The target is the transcription regulator PadR N-terminal domain-containing protein from unclassified Chloroflexota.

Target sequence: MTRPEAADPVGDPFDDLGGYADASIQILVALSEGPRHGYAIMTEVERESGRPMRPGTLYAALSRLERRGLIEALPASDRRHPYRLTPLGSRTLASALDRLQALARRGLERLGRSEG

Starting antibody Fv, numbered sequentially along each chain: VH: EVKLHQSGAELVNPGASVKISCKAPGYTSRIDAIEWVKQRPGHGLEWIGEIFIGEGRTNYNEKFKDKATFTADTSSNTAYMQLSSLTSDDSAVYYCAKNILRYWGQGTTVTVSS VL: DIELTQSPSSMYASLGERVTITCKASQDIDGYLNWFQQKPGKSPKTLIYHADNLQDGVPSRFSGSGSGQDYSLIISSLEFEDMGIYYCLQWNSDPLTFGGGTKLELK

Predicted complex (target, then binder):
């Protein structure tokens, strides 16, 4: 369940739009095609969000996702461990994407735009 | 409406094995699993486990780890469950489902004769 | 394993009545809960996914709510076709587990 999050004080109404305020979904998407090292995850999240990501921010998010059981580190051939989705991680991502898609569909219909 | 199609009913002898198929329509994404569920008359629903068709990764309920084996054919988008060493306790309706049990097959009745 | 306790185990209700079925988890499942309906001889049909999201094709008289350990399925105005057995499922922790069911019968 996602907690409704009130926007911070009004200044720029688009600062928190688009779902990029929480990197967790973006990281899970980056892992949806298979295991990736932290650097590859960071690069993909930056490309999708359009904003730079600091390594410290990435690894804090990875640590949270791992503690929640959504990702796991795989054995490494060197010091850099790839990560992959756990079954719970895959389920969580699938549900989150379905909910986001439903919201976007309803929003576009209310704006009079095609779904297509 | 999304519907999964399962193979037909099975009447089998004790000690035998049976293999149930489950064909999912369209594309199943890499993060989607086919779930398997057991239902006996007068009993509830029990999750047997899952298989991620794209990567072939399996995840079993420990209770069923020595009873069920999952396989998949990616080209036909079909999952399989083999039940081994059948006993009367294995007589049940078996369902497949996808997307966290949001889309269900029609069920396959397995009857283990005495 | 996470246990789900459904209440009531069975009930009678009249057409047009508001019906509430509850599902209590043995630990916090963070909204990772689905609701299903099963009619005799049929496969389960999903009503609600992820606590409160209505499945496509399910009438709007069905709704879900709850958080933490406590979840509810609500039928705002009971119709004849709503008779059957209702189950909850948690998918927060392996193994996935179902509630024991609630049989809903017409009075």
């Amino acid at each position: 369940m996602t907690r409704p999050e009130a926007a911070d004080p009004v200044g720029d109404p688009f600062d928190d739009l688009g779902g990029y305020a929480d990197a967790s979904i973006q990281i899970l998407v980056a892992l949806s095609e298979g295991p990736r090292h932290g650097y590859a995850i960071m690069t993909e999240v930056e490309r999708e969000s359009g904003r730079p990501m600091r390594p410290g921010t990435l690894y804090a998010a990875l640590s949270r996702l791992e503690r929640r059981g959504l990702i796991e580190a795989l054995p490494a051939s060197d010091r850099r461990h790839p990560y992959r989705l756990t079954p719970l991680g895959s389920r969580t991502l699938a549900s989150a994407l379905d909910r986001l898609q439903a919201l976007a569909r309803r929003g576009l219909e209310r704006l009079g735009r095609s779904e297509g | 409406e999304v519907k999964l199609h399962q193979s037909g009913a099975e009447l089998v002898n004790p000690g035998a094995s049976v293999k149930i198929s489950c064909k999912a329509p369209g594309y199943t994404s890499r993060i989607d699993a086919i779930e398997w569920v057991k239902q006996r008359p007068g009993h509830g629903l029990e999750w047997i486990g899952e298989i991620f068709i794209g990567e072939g990764r399996t995840n079993y309920n420990e209770k069923f780890k020595d009873k069920a084996t999952f396989t998949a054919d990616t080209s036909s988008n079909t999952a399989y469950m083999q039940l081994s060493s059948l006993t009367s306790d294995d007589s049940a309706v078996y369902y497949c489902a996808k997307n966290i049990l949001r889309y269900w097959g029609q069920g396959t009745t397995v009857t283990v004769s005495s | 394993d996470i246990e789900l306790t459904q209440s009531p185990s069975s009930m009678y209700a009249s057409l047009g009545e508001r019906v509430t079925i509850t599902c209590k988890a043995s630990q916090d499942i963070d909204g990772y809960l689905n609701w299903f309906q099963q009619k005799p001889g049929k496969s389960p049909k999903t009503l609600i996914y992820h606590a409160d999201n209505l499945q496509d094709g399910v009438p709007s008289r069905f709704s879900g709510s709850g958080s933490g350990q406590d979840y509810s399925l609500i039928i705002s105005s009971l119709e004849f076709e709503d008779m059957g057995i209702y189950y909850c499922l948690q998918w927060n922790s392996d193994p996935l587990t179902f509630g024991g069911g609630t049989k809903l019968e017409l009075k």

All structures and binding effects here are computational predictions, not experimental measurements.

Heavy-chain R30→Y + I31→L + N99→F vs. the starting design, in predicted binding: a large advantage to the starting design. In CDR-H1, R30 hydrogen-bonds to the backbone of target E33, and I31 nestles against target S32, S90, L93 and A94. N99, in CDR-H3, hydrogen-bonds to target D98. The variant has no reliable docked structure, so its new contacts are unknown. Trading polar groups for bulky rings may be the problem, but the mutations cannot be separated.

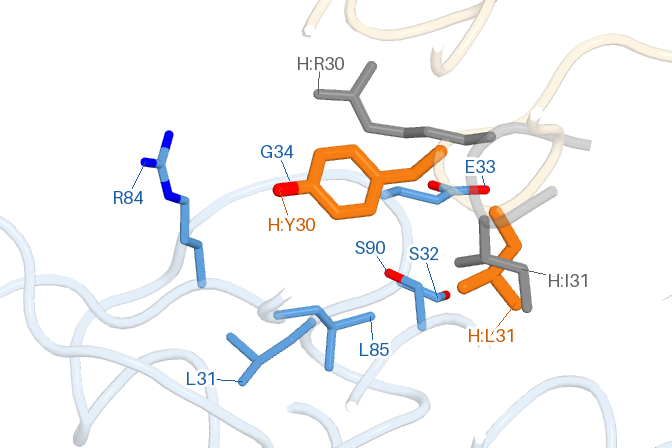
Heavy-chain I31→L and R30→Y near target S32, E33 and S90, with old side chains gray, new ones orange and target residues blue. These views use one predicted model apiece and draw its polar contacts as dashes; a bond that most other predictions lack is treated as absent in the text.

Heavy-chain R57→N + light-chain N53→Q + D94→W appears, in the prediction, to compromise binding severely. R57 in CDR-H2 forms a salt bridge with target E72, N53 in CDR-L2 rests against target R99, and D94 in CDR-L3 pairs with target R91. Neither asparagine nor tryptophan can supply the charges being removed, which may be why the variant finds no convincing placement.

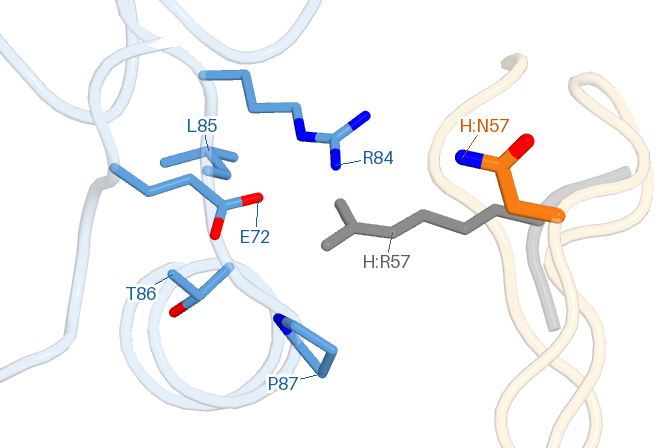
Heavy-chain R57→N, laid onto the earlier design's pose, with target E72, R84 and P87.

Applied to this binder, heavy-chain R30→L + light-chain D30→Y + W91→S is predicted to be highly detrimental. Light-chain D30 only grazes target R68, but W91 in CDR-L3 lies against target R91 and S95. Serine is too small to cover that surface, and leucine lacks the hydrogen-bonding side chain of R30. These are plausible costs, though again there is no dependable structure to check.

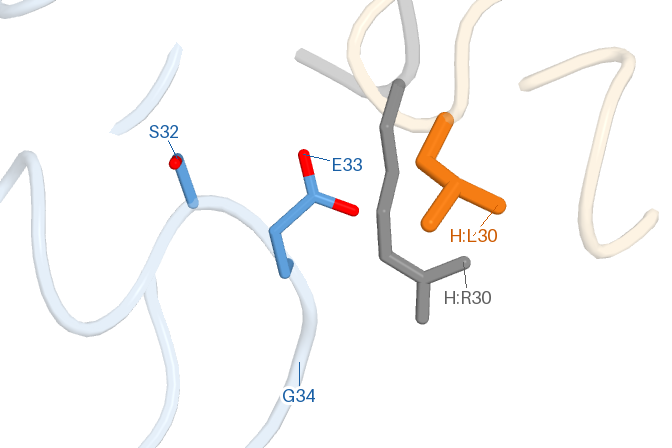
Heavy-chain R30→L, laid onto the earlier design's pose, beside target S32, E33 and G34.

One would expect the heavy-chain E55→Q + I100→T variant to bind more tightly than the running best, still the starting design. In CDR-H2, E55 has no lasting contact and Q55 just brushes target S90. In CDR-H3, the smaller, more polar T100 touches target R91 less than isoleucine does. Heavy-chain R30 gains a hydrogen bond to the backbone of target S32, while heavy-chain N99 loses its bond to target D98. The contacts do not clearly explain the gain. Both mutations carry forward into the new running best.

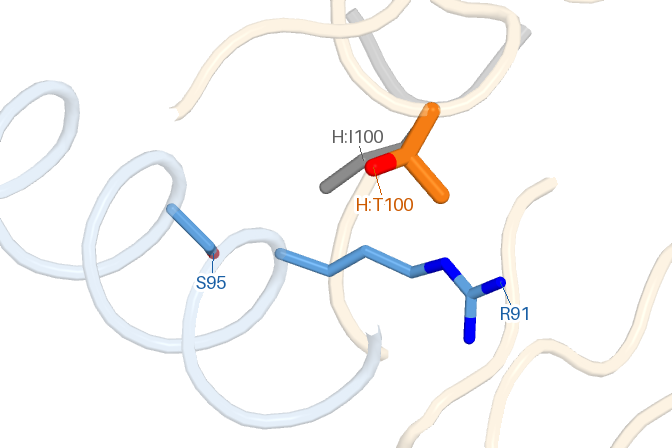
Heavy-chain I100→T next to target R91 and S95.

For light-chain Y49→S + W91→F + N92→G, predicted affinity declines from the running best. Framework residue Y49 leans on target R99, which serine does not reach. F91 keeps the contact with target R91 but gives up S95, and position 92 only skims target L88 either way. Light-chain D52 picks up a salt bridge to target R99, while light-chain H50 loses its hydrogen bond to target S95. Shrinking the aromatics probably leaves this target helix less well covered.

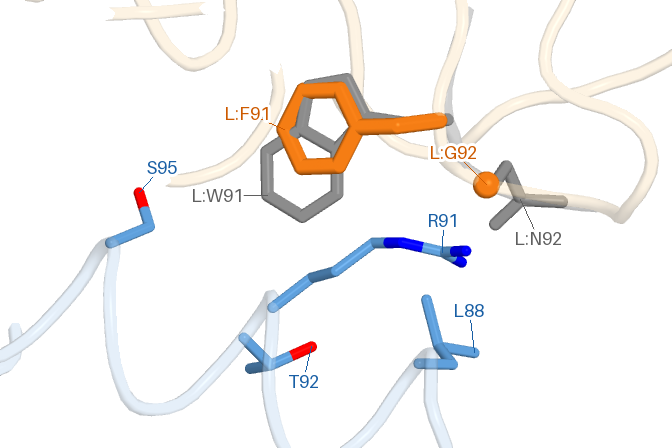
Light-chain W91→F and N92→G with target L88, R91, T92 and S95.

Light-chain Y32→F + N53→L + D56→S vs. the running best, in modelled binding: advantage to the running best. In CDR-L1, F32 still sits against target L88 and T92 but lacks the hydroxyl that bonds to T92. L53 touches target R99 much as asparagine does, and S56 gives up the CDR-L2 salt bridge to target R105. The lost polar interactions may add up, though neither is tested alone.

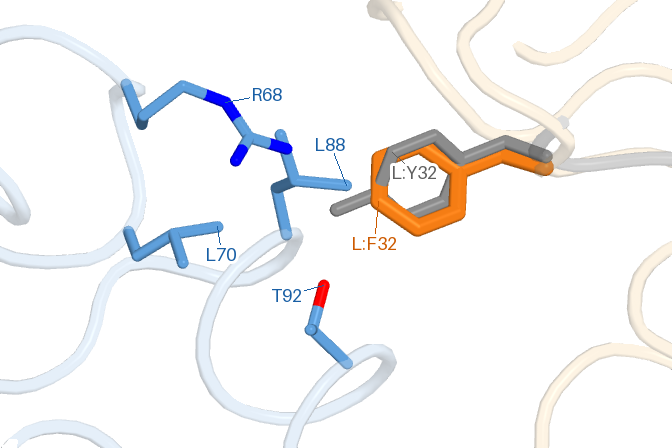
Light-chain Y32→F near target L88 and T92.

Heavy-chain D32→W + light-chain Y32→V + N53→E appears to weaken predicted binding. Some of the new contacts look attractive: W32 reaches target A94 and L97, which aspartate hardly approaches, and E53 forms a salt bridge with target R99. But V32 loses target T92 and scarcely meets L88. The binder also shifts, and heavy-chain R30 lets go of target S32 and E33. Those losses seem to outweigh the additions.

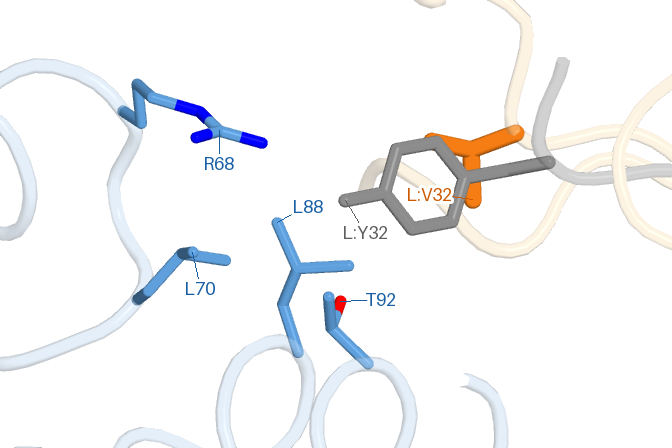
Light-chain Y32→V near target L88 and T92.

Heavy-chain I31→T + N99→D + light-chain N92→K is predicted to be detrimental to binding. T31 retains target S32 but loses S90, L93 and A94, a largely nonpolar patch that suits isoleucine. D99 puts a negative charge close to target D98, where repulsion is likely. K92, like asparagine, only grazes target L88, so the heavy-chain mutations are the likelier causes.

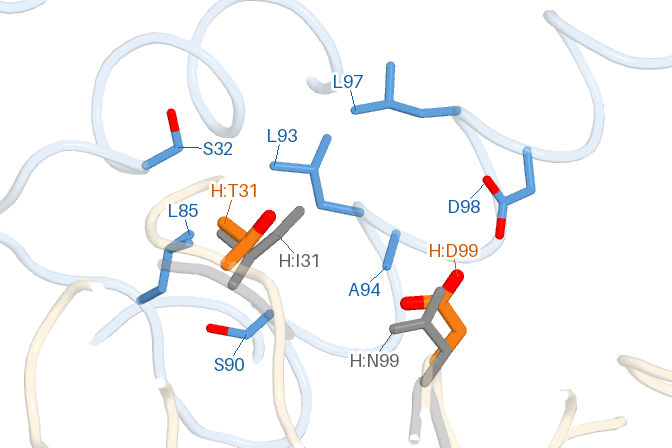
Heavy-chain I31→T and N99→D with target S32, S90, L93, A94 and D98.

With heavy-chain E50→R + R102→E + light-chain W91→R, one would expect much weaker binding than the running best. E50 in CDR-H2 pairs with target R91, and R102 in CDR-H3 pairs with target D98. Both swaps put like charges where opposite ones meet, and replacing W91 brings yet another positive charge toward target R91. No trustworthy complex emerges, consistent with electrostatic repulsion.

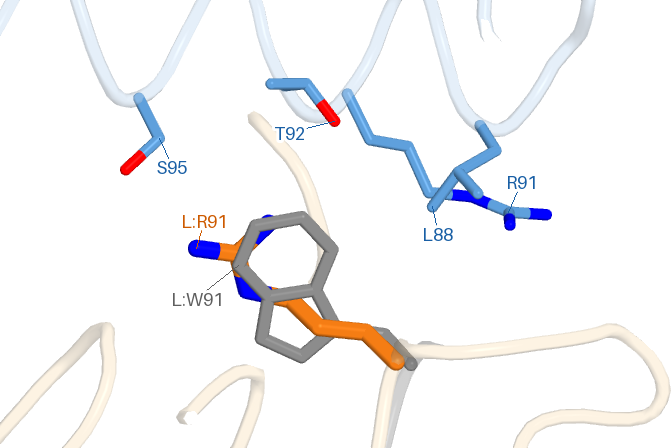
Light-chain W91→R, laid onto the earlier design's pose, with target L88, R91, T92 and S95.

For heavy-chain Q55→E + light-chain D56→L + L96→M, predicted affinity shows no real departure from the running best, which stays. E55 drops the faint contact with target S90, and L56 loses the salt bridge to target R105. Meanwhile M96 in CDR-L3 fits more closely against target R91 than leucine does, and light-chain W91 gains target L88. Better packing may offset the losses, or neither Q55 nor the R105 bridge may matter much.

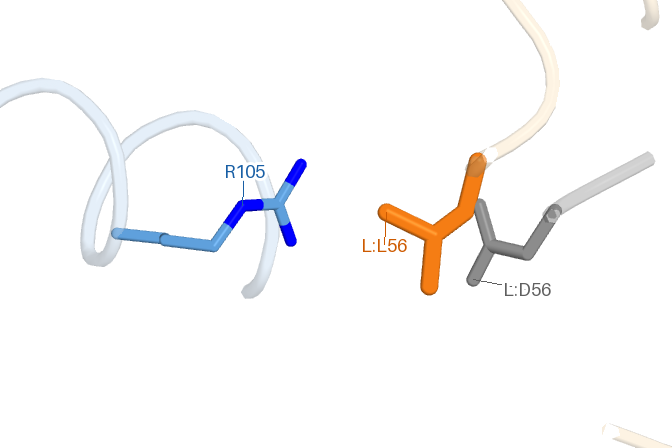
Light-chain D56→L beside target R105.

Heavy-chain E50→Y + light-chain H50→W + N92→W vs. the running best, in computed binding: the running best comes out ahead. Y50 lies against target P87 and R91 but forfeits the salt bridge, although heavy-chain E35 now pairs with R91. In CDR-L2, W50 spreads over target T92, S95, A96 and R99 in place of histidine's hydrogen bonds to S95 and R99. W92 settles on target L88. Elsewhere, the heavy chain loses contacts with target E72, P87 and S90. Added aromatic surface apparently does not repay what it displaces.

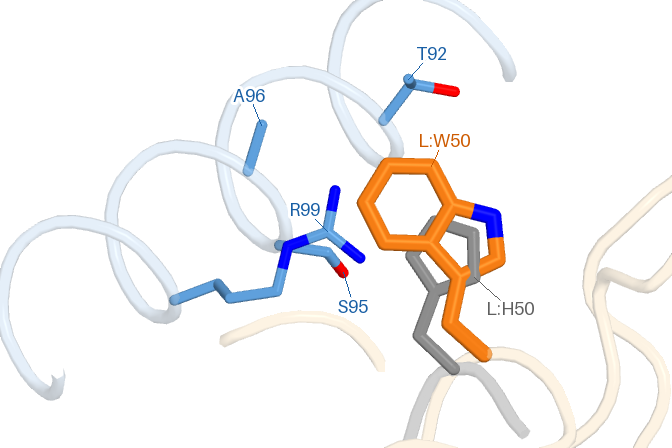
Light-chain H50→W with target T92, S95, A96 and R99.

Heavy-chain R30→K + R57→E + light-chain W91→F appears to compromise predicted binding badly, leaving no credible pose. Lysine keeps the charge of R30 but not the guanidinium group, which is well suited to bonding with the backbone of target S32 and E33. E57 would face target E72 with a like charge, and phenylalanine offers target R91 and S95 a smaller ring. Any of these could contribute.

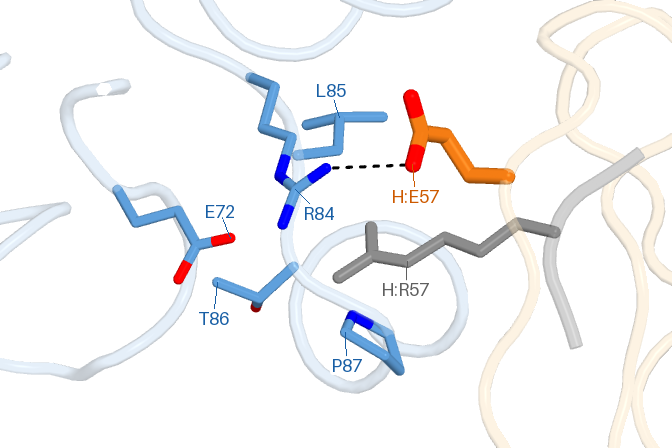
Heavy-chain R57→E, laid onto the earlier design's pose, with target E72, R84 and P87.

Heavy-chain R30→H + light-chain Y32→E + D94→E is predicted to be very harmful to binding, and its placement is unresolved. Histidine lacks arginine's reach toward target S32 and E33, and glutamate at position 32 puts a charge where a ring covers target L88 and T92. E94 keeps the charge that pairs with target R91, so it looks the mildest change. Every R30 replacement so far belongs to a much poorer variant, though always alongside other mutations.

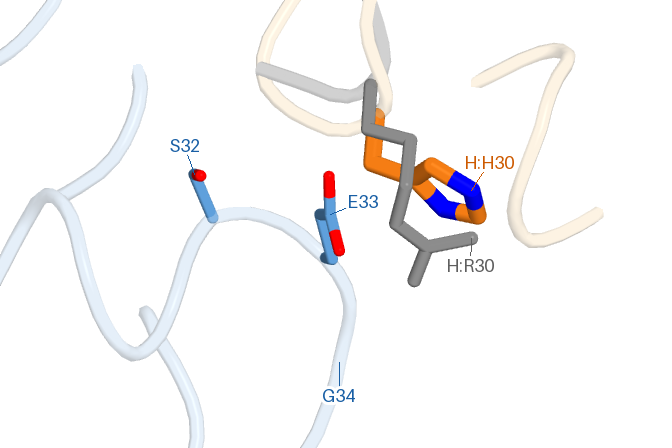
Heavy-chain R30→H, laid onto the earlier design's pose, beside target S32, E33 and G34.

One would expect heavy-chain A33→L + R57→N + light-chain N92→R to bind more tightly than the running best. In CDR-H1, L33 reaches target R91 and A94, where alanine makes no lasting contact, and light-chain R92 lies against target L88. N57 gives up the bridge to target E72 and the contacts with L85 and P87, but also removes a positive charge near target R84.

The binder shifts: heavy-chain T100 now hydrogen-bonds to the backbone of target R91 and heavy-chain N99 meets target A94, while heavy-chain R30 loses its backbone bonds. A closer fit along the helix plausibly explains the gain. R57→N also appears in an earlier, much poorer variant, so its companions evidently matter. All three mutations carry forward into the new running best.

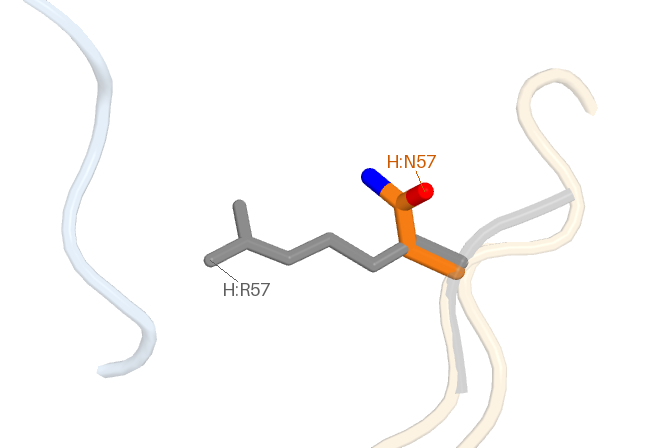
Heavy-chain R57→N, with the old binder laid onto the new pose and no target residue close enough to be drawn.

For heavy-chain N99→V + R102→F + light-chain N53→R, predicted affinity falls below the running best. V99 adds contact with target D98. F102 touches target S95 and D98 but cannot reproduce arginine's hydrogen bonds to S95 or its salt bridge with D98. R53 loses asparagine's hydrogen bond to target R99, perhaps repelled by the like charge. This polar stretch seems to need complementary partners more than nonpolar contact.

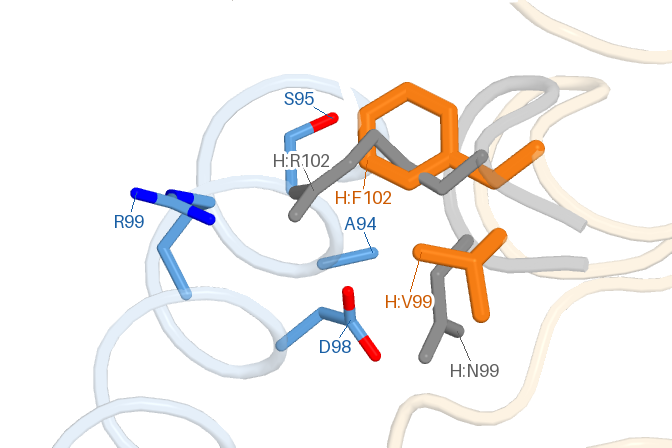
Heavy-chain N99→V and R102→F with target A94, S95, D98 and R99.

Light-chain Y32→F + R92→N + D94→E vs. the running best, in predicted binding: a tie, so the running best stays. In this pose Y32 has no hydrogen bond to target T92, and phenylalanine covers L88 similarly. N92 only brushes target L88 and R91, while E94 keeps the salt bridge to R91 and adds packing. The tie suggests that R92 is not essential and that either acid can serve at position 94.

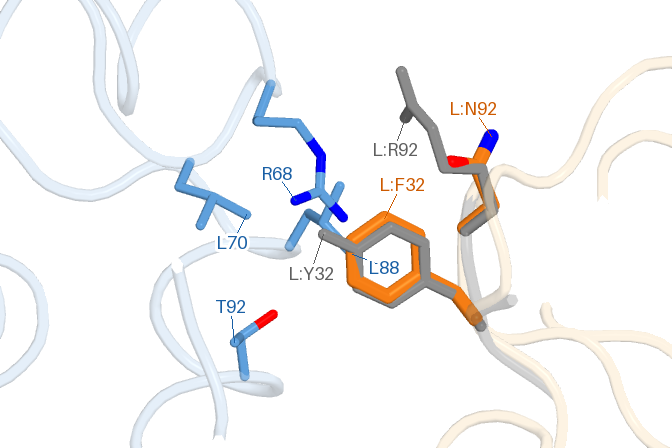
Light-chain Y32→F and R92→N near target L88 and T92.

The best design overall carries heavy-chain A33→L + E55→Q + R57→N + I100→T and light-chain N92→R. It is predicted to bind better than the start, with moderate confidence in the modelled interface.

Its sequence: VH: EVKLHQSGAELVNPGASVKISCKAPGYTSRIDLIEWVKQRPGHGLEWIGEIFIGQGNTNYNEKFKDKATFTADTSSNTAYMQLSSLTSDDSAVYYCAKNTLRYWGQGTTVTVSS VL: DIELTQSPSSMYASLGERVTITCKASQDIDGYLNWFQQKPGKSPKTLIYHADNLQDGVPSRFSGSGSGQDYSLIISSLEFEDMGIYYCLQWRSDPLTFGGGTKLELK

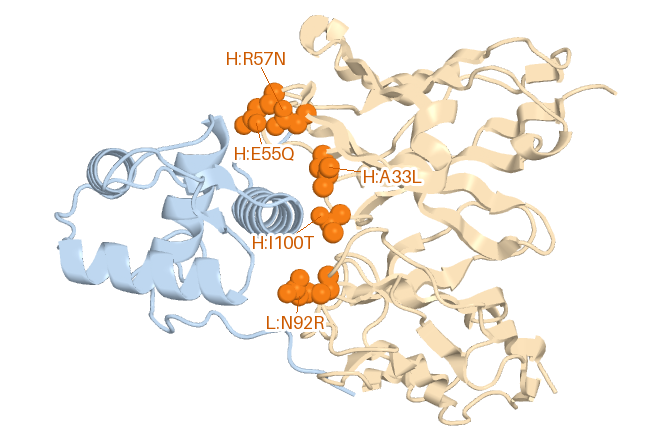
The whole final complex, with the target pale blue, the binder pale orange and side chains that differ from the start as orange spheres.

The predictions favor a binder that follows the target helix from L88 to R106 and matches its charges, although no mutation is tested alone. Target R91 is the hub. It takes acids at heavy-chain 50 and light-chain 94, packing from heavy-chain L33 and light-chain W91, and a backbone hydrogen bond from heavy-chain T100. Target D98 is matched by heavy-chain R102 and Y103, and target R99 by the ring of light-chain Y49 and the neutral amide of light-chain N53.

At the edges, the predictions favor arginine at heavy-chain 30, now salt-bridged to target E33, a hydrophobic residue like isoleucine at heavy-chain 31 against target L97, and an aromatic at light-chain 32 over target L88. Light-chain D56 pairs with target R105 and R106 but may be negotiable, as light-chain 92 seems to be. The changes to avoid are like charges beside target R91, D98 or R99, smaller replacements for light-chain W91, and bulky rings in place of the central salt bridges and hydrogen bonds.